# Designing a minibinder against a PilZ domain-containing protein

The target was a PilZ domain-containing protein from Bacteroidota.

Target sequence, possibly a single domain of the protein: MKEPVIVQKNIKGKVRLEDKYDYTVNLTIGLAEGGDFYLVIDFIDLTMEGLKIVAQLSKLQRRLSIKSEIIDKEQYNITHIVVTKFSSNSNLAMTWECLSDDPSLYDNIVIE

Starting binder sequence: MLSRRERERLRAKYFAQVRFGIRLLEKGKKVRKYISEEKLEEIAKVFREAGDEEKYRKAMRLLRSD

Co-folded model of the target and the binder:
Amino acid sequence: MKEPVIVQKNIKGKVRLEDKYDYTVNLTIGLAEGGDFYLVIDFIDLTMEGLKIVAQLSKLQRRLSIKSEIIDKEQYNITHIVVTKFSSNSNLAMTWECLSDDPSLYDNIVIE
Amino acid sequence: MLSRRERERLRAKYFAQVRFGIRLLEKGKKVRKYISEEKLEEIAKVFREAGDEEKYRKAMRLLRSD
């Protein structure tokens, strides 16, 4: 319905998913409807095994743990995400749209 | 049907969004640019049904702000 309000765009770095899987990604962080944290994760340089794992994770429909210096550096302290949409437009590529619902995150959003 | 724990988490999230909306008002921003009317109506409904008059009034303040 309403497009997300973008807070930061195209932040490249590493993330660790489920305390196991390390990926290089490009992140976009925003606010979706209702002020929910919205993340777009573009997985970069996936191997075939890496794509298989990301595809499996994208379908779990549960909160996934995420850790990243990129997110911590921006002071959001996001620790969990839920994948709401995913797509692959080419071989060895995957994009996730995610939300995070930790109530404490809303007190940390910088308005300017 | 939501469990007690799930209802409590939902209310905590919704109140955090109300606090964010109040910060938007304090900064002179239009609340509905960031929180839709439909979301604010749902938040108000949840607090009204829970009997939480204070949080209900805060959600209605945001709804009426635009």
């Amino acid at each position: 319905m309403k497009e997300p309000v973008i807070v930061q765009k195209n932040i490249k770095g590493k993330v660790r998913l489920e305390d196991k899987y390390d990926y290089t990604v490009n992140l976009t962080i925003g606010l979706a409807e209702g002020g929910d944290f919205y993340l777009v994760i573009d997985f970069i340089d996936l191997t075939m095994e890496g794509l298989k794992i990301v595809a499996q994770l994208s379908k779990l429909q549960r909160r996934l743990s995420i850790k990243s210096e990129i997110i911590d550096k921006e002071q959001y302290n996001i620790t969990h995400i839920v994948v709401t949409k995913f797509s692959s437009n080419s071989n060895l590529a995957m994009t996730w749209e995610c939300l995070s619902d930790d109530p404490s995150l809303y007190d940390n959003i910088v308005i300017e | 049907m939501l469990s007690r724990r799930e209802r409590e988490r939902l209310r905590a999230k919704y109140f955090a969004q109300v606090r964010f909306g109040i910060r938007l008002l304090e900064k002179g921003k239009k609340v509905r640019k960031y929180i839709s009317e439909e979301k604010l109506e749902e938040i108000a409904k949840v607090f009204r049904e829970a009997g939480d008059e204070e949080k209900y009034r805060k959600a209605m303040r945001l709804l009426r702000s635009d």

All structures and effects on binding described here were computed, so they are presumably sensible estimates, but none was measured.

## The binder's central loop and first helix

The first mutant carried serine in place of Ile35, in the binder's central loop, and arginine in place of Glu38, in its second helix. It greatly underperformed the starting design in silico, leaving that design as the incumbent, or best so far. Ile35 had rested against target Gly34, whereas Glu38 had no stable partner. The mutant could not be placed reliably on the target, perhaps because a small, polar serine covered the glycine poorly.

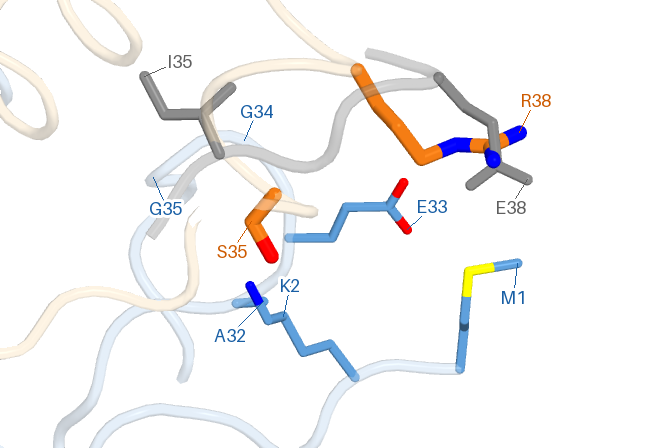
Serine in place of Ile35 and arginine in place of Glu38 are overlaid on the earlier pose near target Glu33, Gly34 and Gly35, with old side chains gray, new ones orange and target residues blue. Here and below, any dashes link polar atoms that lie close in one sampled model; the text goes by what most predictions agree on, which may be fewer bonds.

Next came glutamate in place of both Gln17, in the first helix, and Arg48, in the second. The predicted effect was strongly negative. Gln17 had hydrogen-bonded to the target's Gly34 backbone and Asp36 while leaning on its Tyr106, and Arg48 had made no lasting contact. No convincing complex emerged. Glutamate lacks glutamine's hydrogen-bond donor, and its charge may have repelled the aspartate.

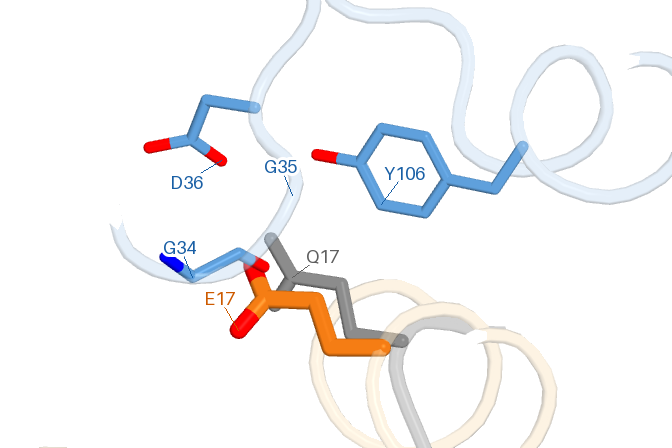
Glutamate in place of Gln17 is shown with target Gly34, Asp36 and Tyr106.

With serine in place of Met1 and phenylalanine in place of Ile35, the binder far outperformed the incumbent in silico, and both substitutions were kept. Neither residue at the binder's amino terminus engaged the target steadily. Phe35 lay against target Gly34, as isoleucine had, but new contacts appeared elsewhere: Lys13 formed a salt bridge with target Asp101, Phe20 reached target Gly34, and Ser36 gained a backbone hydrogen bond to target Glu33. A flat ring may suit the backbone that glycine leaves exposed, although phenylalanine was not tested alone.

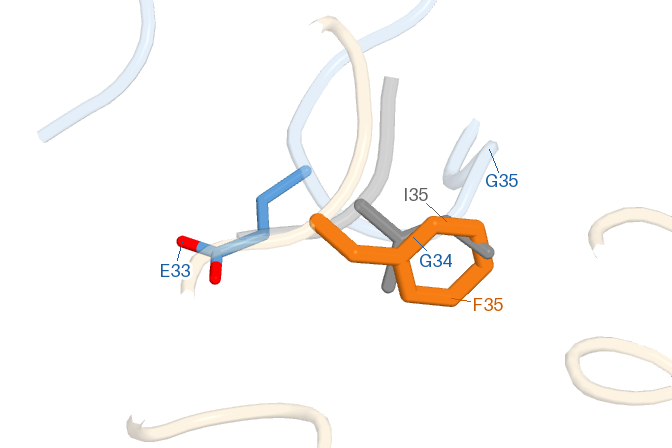
Phenylalanine in place of Ile35 appears beside target Glu33, Gly34 and Gly35.

Aspartate in place of Arg9 and methionine in place of Arg19, both in the first helix, had a large negative predicted effect. In the incumbent, Arg9 had formed salt bridges with target Asp101 and Asp102 and touched target Pro103, despite the like charge of target Arg63 nearby. Arg19 had paired with target Asp107. Removing two positive charges from opposite this acidic stretch, and adding a negative one, plausibly explained why no dependable pose was found.

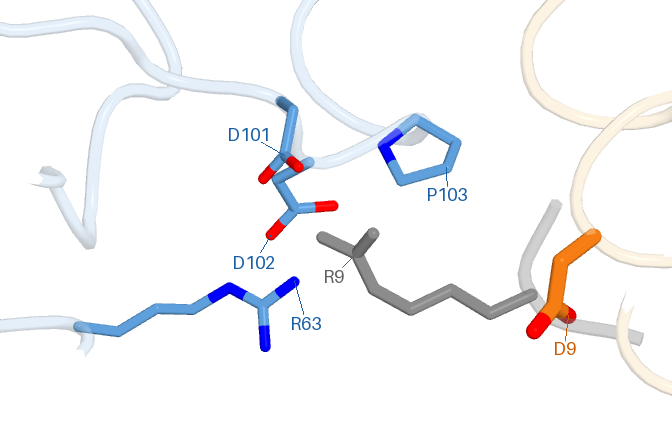
Aspartate in place of Arg9 is drawn with target Arg63, Asp101, Asp102 and Pro103.

A loop mutant, with arginine in place of Lys33 and leucine in place of Phe35, underperformed by a wide margin in silico. The old side chains had packed against target Val5 and Gly34, respectively. Arginine only grazed the valine, and leucine merely brushed target Gly34 and Gly35. Some contacts formed, including a hydrogen bond from Gln17 to target Tyr106, but Gln17 lost its bond to the target's Gly34 backbone, and Lys13 lost target Asp101 and Tyr106. Looser loop packing may have shifted the first helix too.

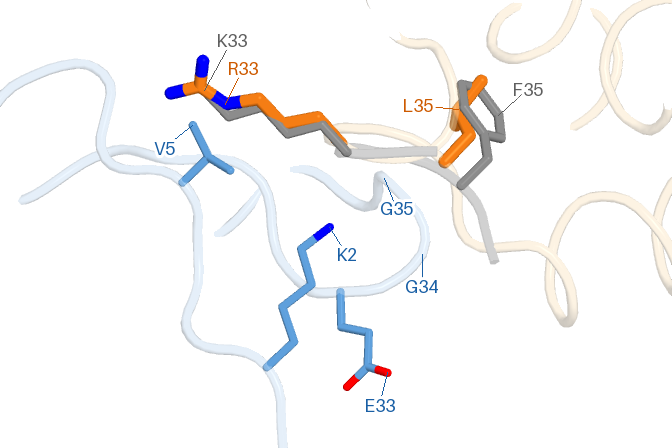
Leucine in place of Phe35 and arginine in place of Lys33 are shown with target Val5, Gly34 and Gly35.

## Around target Glu33, Gly34 and Ile111

Alanine in place of Leu24, in the first helix, was combined with arginine in place of Lys39, in the second. The predicted effect was sharply negative. Leu24 had contacted target Ile111 and Lys39 had lain against target Glu33, but the mutant's position was uncertain. Since arginine preserved the charge, lost hydrophobic bulk was the simpler explanation, though an unproven one.

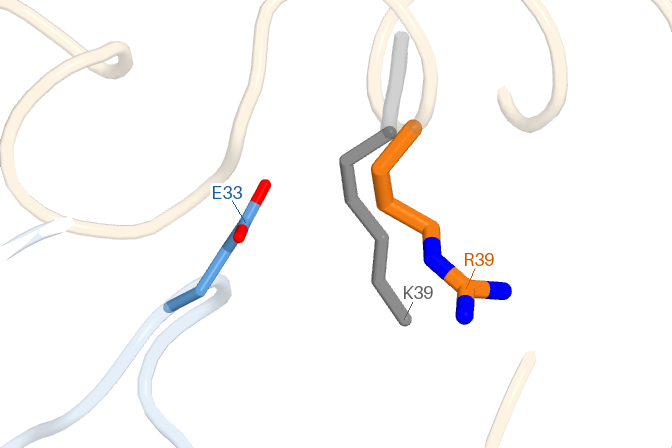
Arginine in place of Lys39 is superimposed on the incumbent's pose beside target Glu33.

Glutamate in place of Gln17 returned, now with tyrosine in place of Lys39, and the mutant underperformed heavily in silico. The pair altered both the hydrogen bonding to target Gly34 and Asp36 and the side chain lying on target Glu33, and no reliable complex resulted. Two similar outcomes with Glu17 suggested that an acid was unwelcome there.

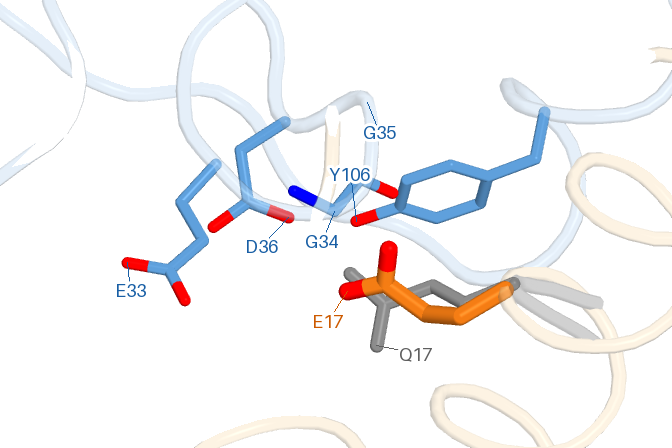
Glutamate in place of Gln17 is laid over the incumbent's pose near target Gly34, Asp36 and Tyr106.

For leucine in place of Phe20 together with glutamine in place of Phe35, the predicted effect was very negative. From the first helix, Phe20 had spanned the target's Gly34, Gly35, Ile109 and Ile111, while Phe35 had also covered the first of those glycines. The mutant found no settled position, probably because a smaller aliphatic group and a polar amide could not replace two broad rings.

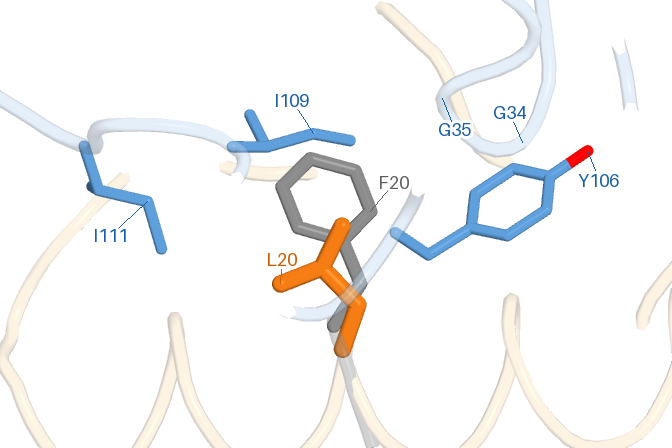
Leucine in place of Phe20 is overlaid on the incumbent's pose among target Gly34, Gly35, Ile109 and Ile111.

Valine in place of Ala12, paired with tyrosine in place of Lys39, had a positive predicted effect, and this mutant became the incumbent. Val12, in the first helix, kept alanine's contact with target Pro103 while offering more nonpolar surface. Tyr39 retained the contact with target Glu33 and extended it to target Gly34. Either substitution could have improved the packing. The result also strengthened the suspicion that Glu17 had caused the earlier Tyr39 mutant's decline.

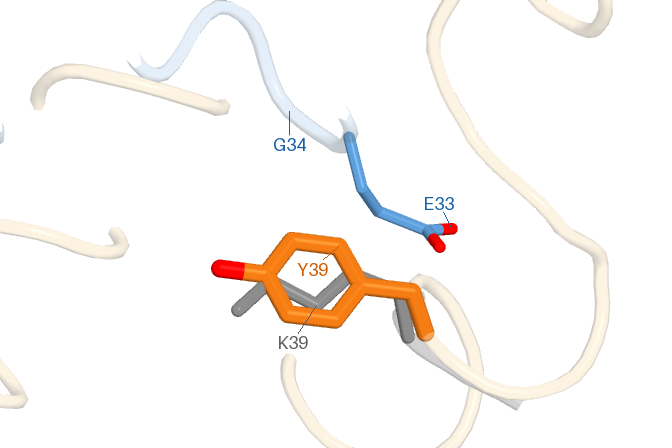
Tyrosine in place of Lys39 is pictured with target Glu33 and Gly34.

## The target's Tyr106 to Ile111 segment

A mutant bearing leucine in place of Arg23 and isoleucine in place of Lys33 severely underperformed the new incumbent in silico. Arg23, in the first helix, had hydrogen-bonded to the backbone of target Tyr106, Asp107 and Ile109 and rested on target Ile111. Lys33 had touched target Val5. No trustworthy pose remained, possibly because leucine's side chain cannot donate hydrogen bonds to backbone carbonyls.

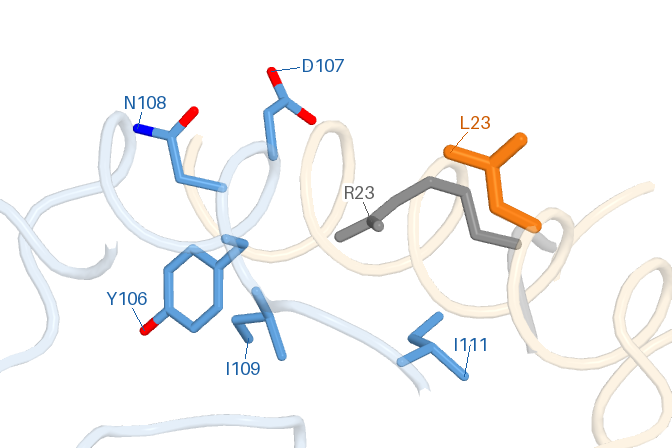
Leucine in place of Arg23 is set on the incumbent's pose with target Tyr106, Asp107, Ile109 and Ile111.

Tyrosine in place of Arg19 and leucine in place of Phe35 gave a strongly negative predicted effect. The pair removed the charge that had met target Asp107 and the ring that had covered target Gly34, leaving the binding mode unresolved. Both positions had changed in earlier unfavorable mutants, so either loss could have mattered.

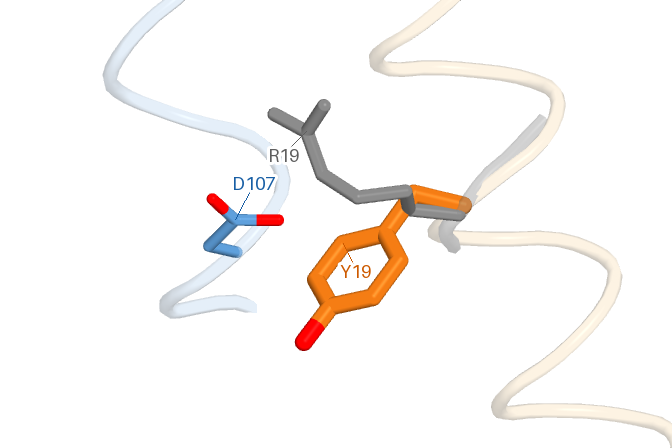
Tyrosine in place of Arg19 is superimposed on the incumbent's pose next to target Asp107.

With glutamate in place of Arg19 and aspartate in place of Arg23, the binder underperformed drastically in silico. One arginine had paired with target Asp107, and the other had bonded to the surrounding backbone. Carboxylates could do neither job and would be expected to repel this oxygen-rich surface, consistent with the absence of a credible pose.

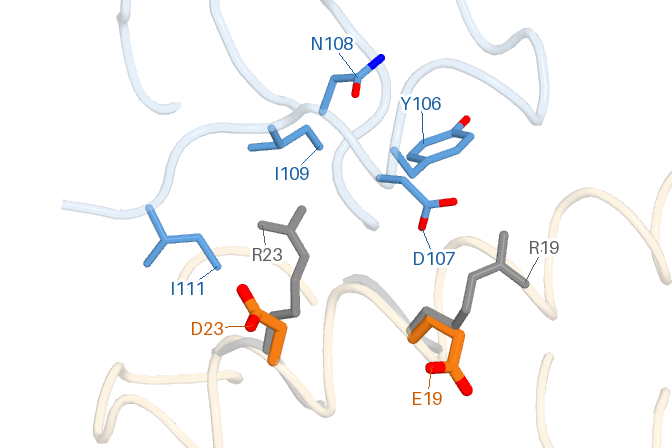
Aspartate in place of Arg23 and glutamate in place of Arg19 are overlaid on the incumbent's pose near target Tyr106, Asp107 and Ile109.

## The target's amino terminus and the first helix's partners

The following mutant had tyrosine in place of Leu24 and methionine in place of Arg32. Its predicted effect was negative, and large. Leu24 had packed against target Ile111, and Arg32, in the loop, had made a backbone hydrogen bond to target Lys2. Tyrosine may have fitted poorly, as alanine may have earlier, but without a reliable structure the cause remained open.

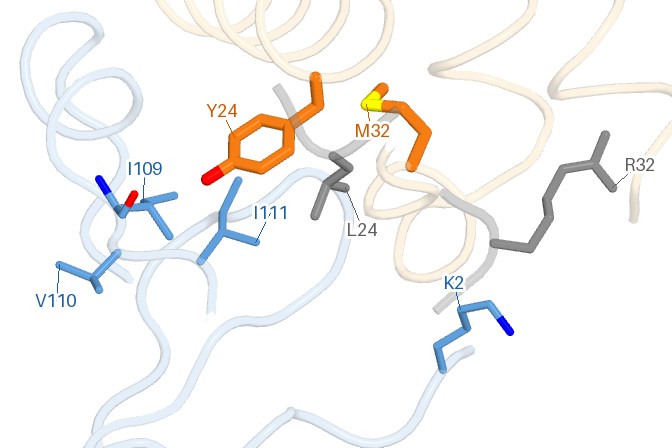
Tyrosine in place of Leu24 and methionine in place of Arg32 are mapped onto the incumbent's pose with target Lys2 and Ile111.

Tryptophan in place of Arg32 and leucine in place of Tyr34 produced a mutant that greatly underperformed in silico. Binder Tyr34 had nestled against target Val5 and Leu31 and shared a main-chain hydrogen bond with target Gly34. That bond, like the one from Arg32 to target Lys2, could in principle survive substitution, so altered packing or loop shape more likely explained the mutant's uncertain placement.

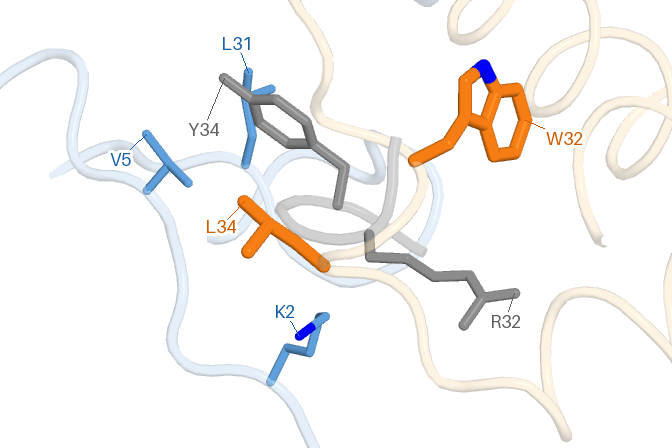
Leucine in place of Tyr34 and tryptophan in place of Arg32 are laid over the incumbent's pose beside target Lys2, Val5 and Leu31.

When glutamate in place of Arg23 accompanied methionine in place of Lys33, the predicted effect was steeply negative. The original residues had engaged the target's backbone around Asp107 and its Val5, respectively, whereas the mutant had no well-defined pose. Like leucine and aspartate before it, glutamate offered no side-chain donor at position 23, a plausible common cause.

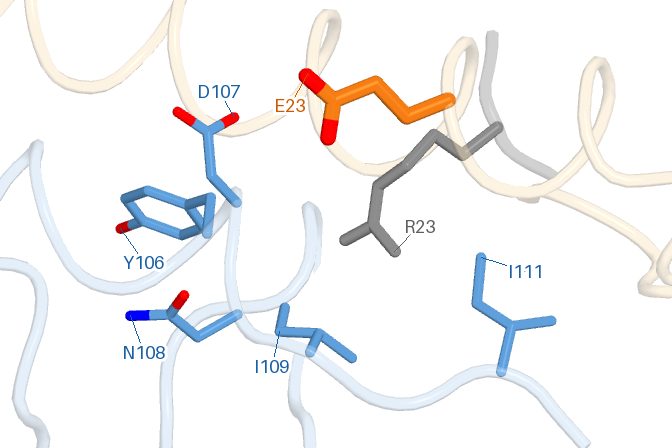
Glutamate in place of Arg23 is overlaid on the incumbent's pose with target Tyr106, Asp107, Ile109 and Ile111.

A mutant with valine in place of Ala16, in the first helix, and threonine in place of Lys33 underperformed by a large margin in silico. Val16 kept alanine's contact with target Tyr106 and added target Pro103, while Thr33 still touched target Val5. The contacts did not explain the decline.

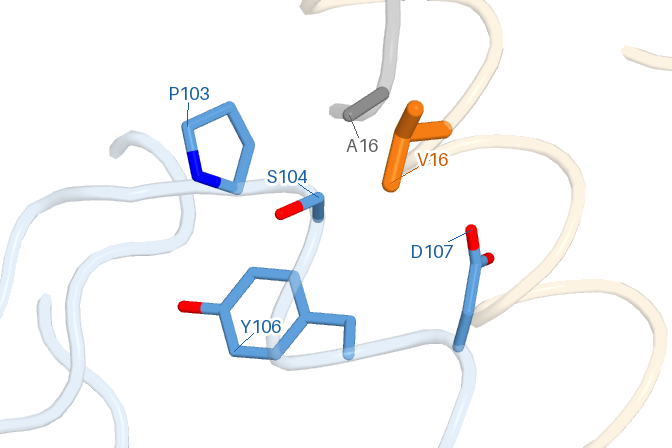
Valine in place of Ala16 is shown with target Pro103 and Tyr106.

## The interface as a whole

The best design carried serine in place of Met1, valine in place of Ala12, phenylalanine in place of Ile35 and tyrosine in place of Lys39. It far outperformed the starting design in silico, and its interface was predicted with confidence.

Final binder sequence: SLSRRERERLRVKYFAQVRFGIRLLEKGKKVRKYFSEEYLEEIAKVFREAGDEEKYRKAMRLLRSD

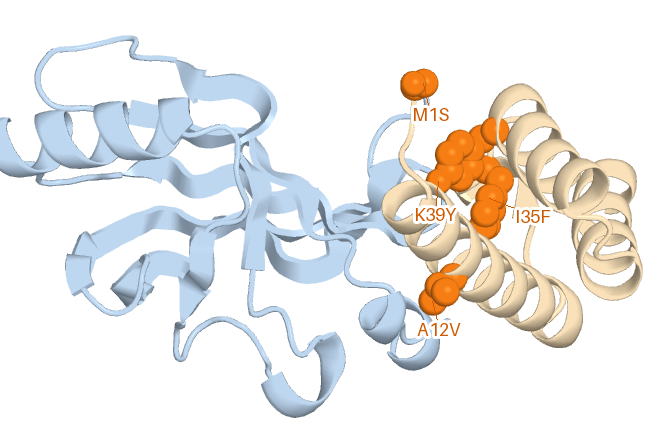
The whole final complex is shown with the target pale blue, the binder pale orange and the side chains that differ from the start as orange spheres.

Because substitutions came in pairs, preferences at single positions remained inferences. Around target Gly34, the predictions favored aromatic rings at binder positions 20, 35 and 39, with Tyr34 covering target Val5 and Leu31 and a neutral Gln17 supplying hydrogen bonds. Along the first helix, they favored basic residues at 9, 13 and 19 facing the target's aspartates, and arginine at 23 to bond with its backbone. Val12, Ala16 and Leu24 provided nonpolar contacts with target Pro103, Tyr106 and Ile111, respectively.

The predictions argued against acids at binder positions 9, 17, 19 and 23, against giving up the rings at 20, 34 and 35, and, less clearly, against resizing Ala16 or Leu24 or replacing Arg32 or Lys33. Overall, they favored fuller packing at positions 12, 35 and 39 with the polar network left intact.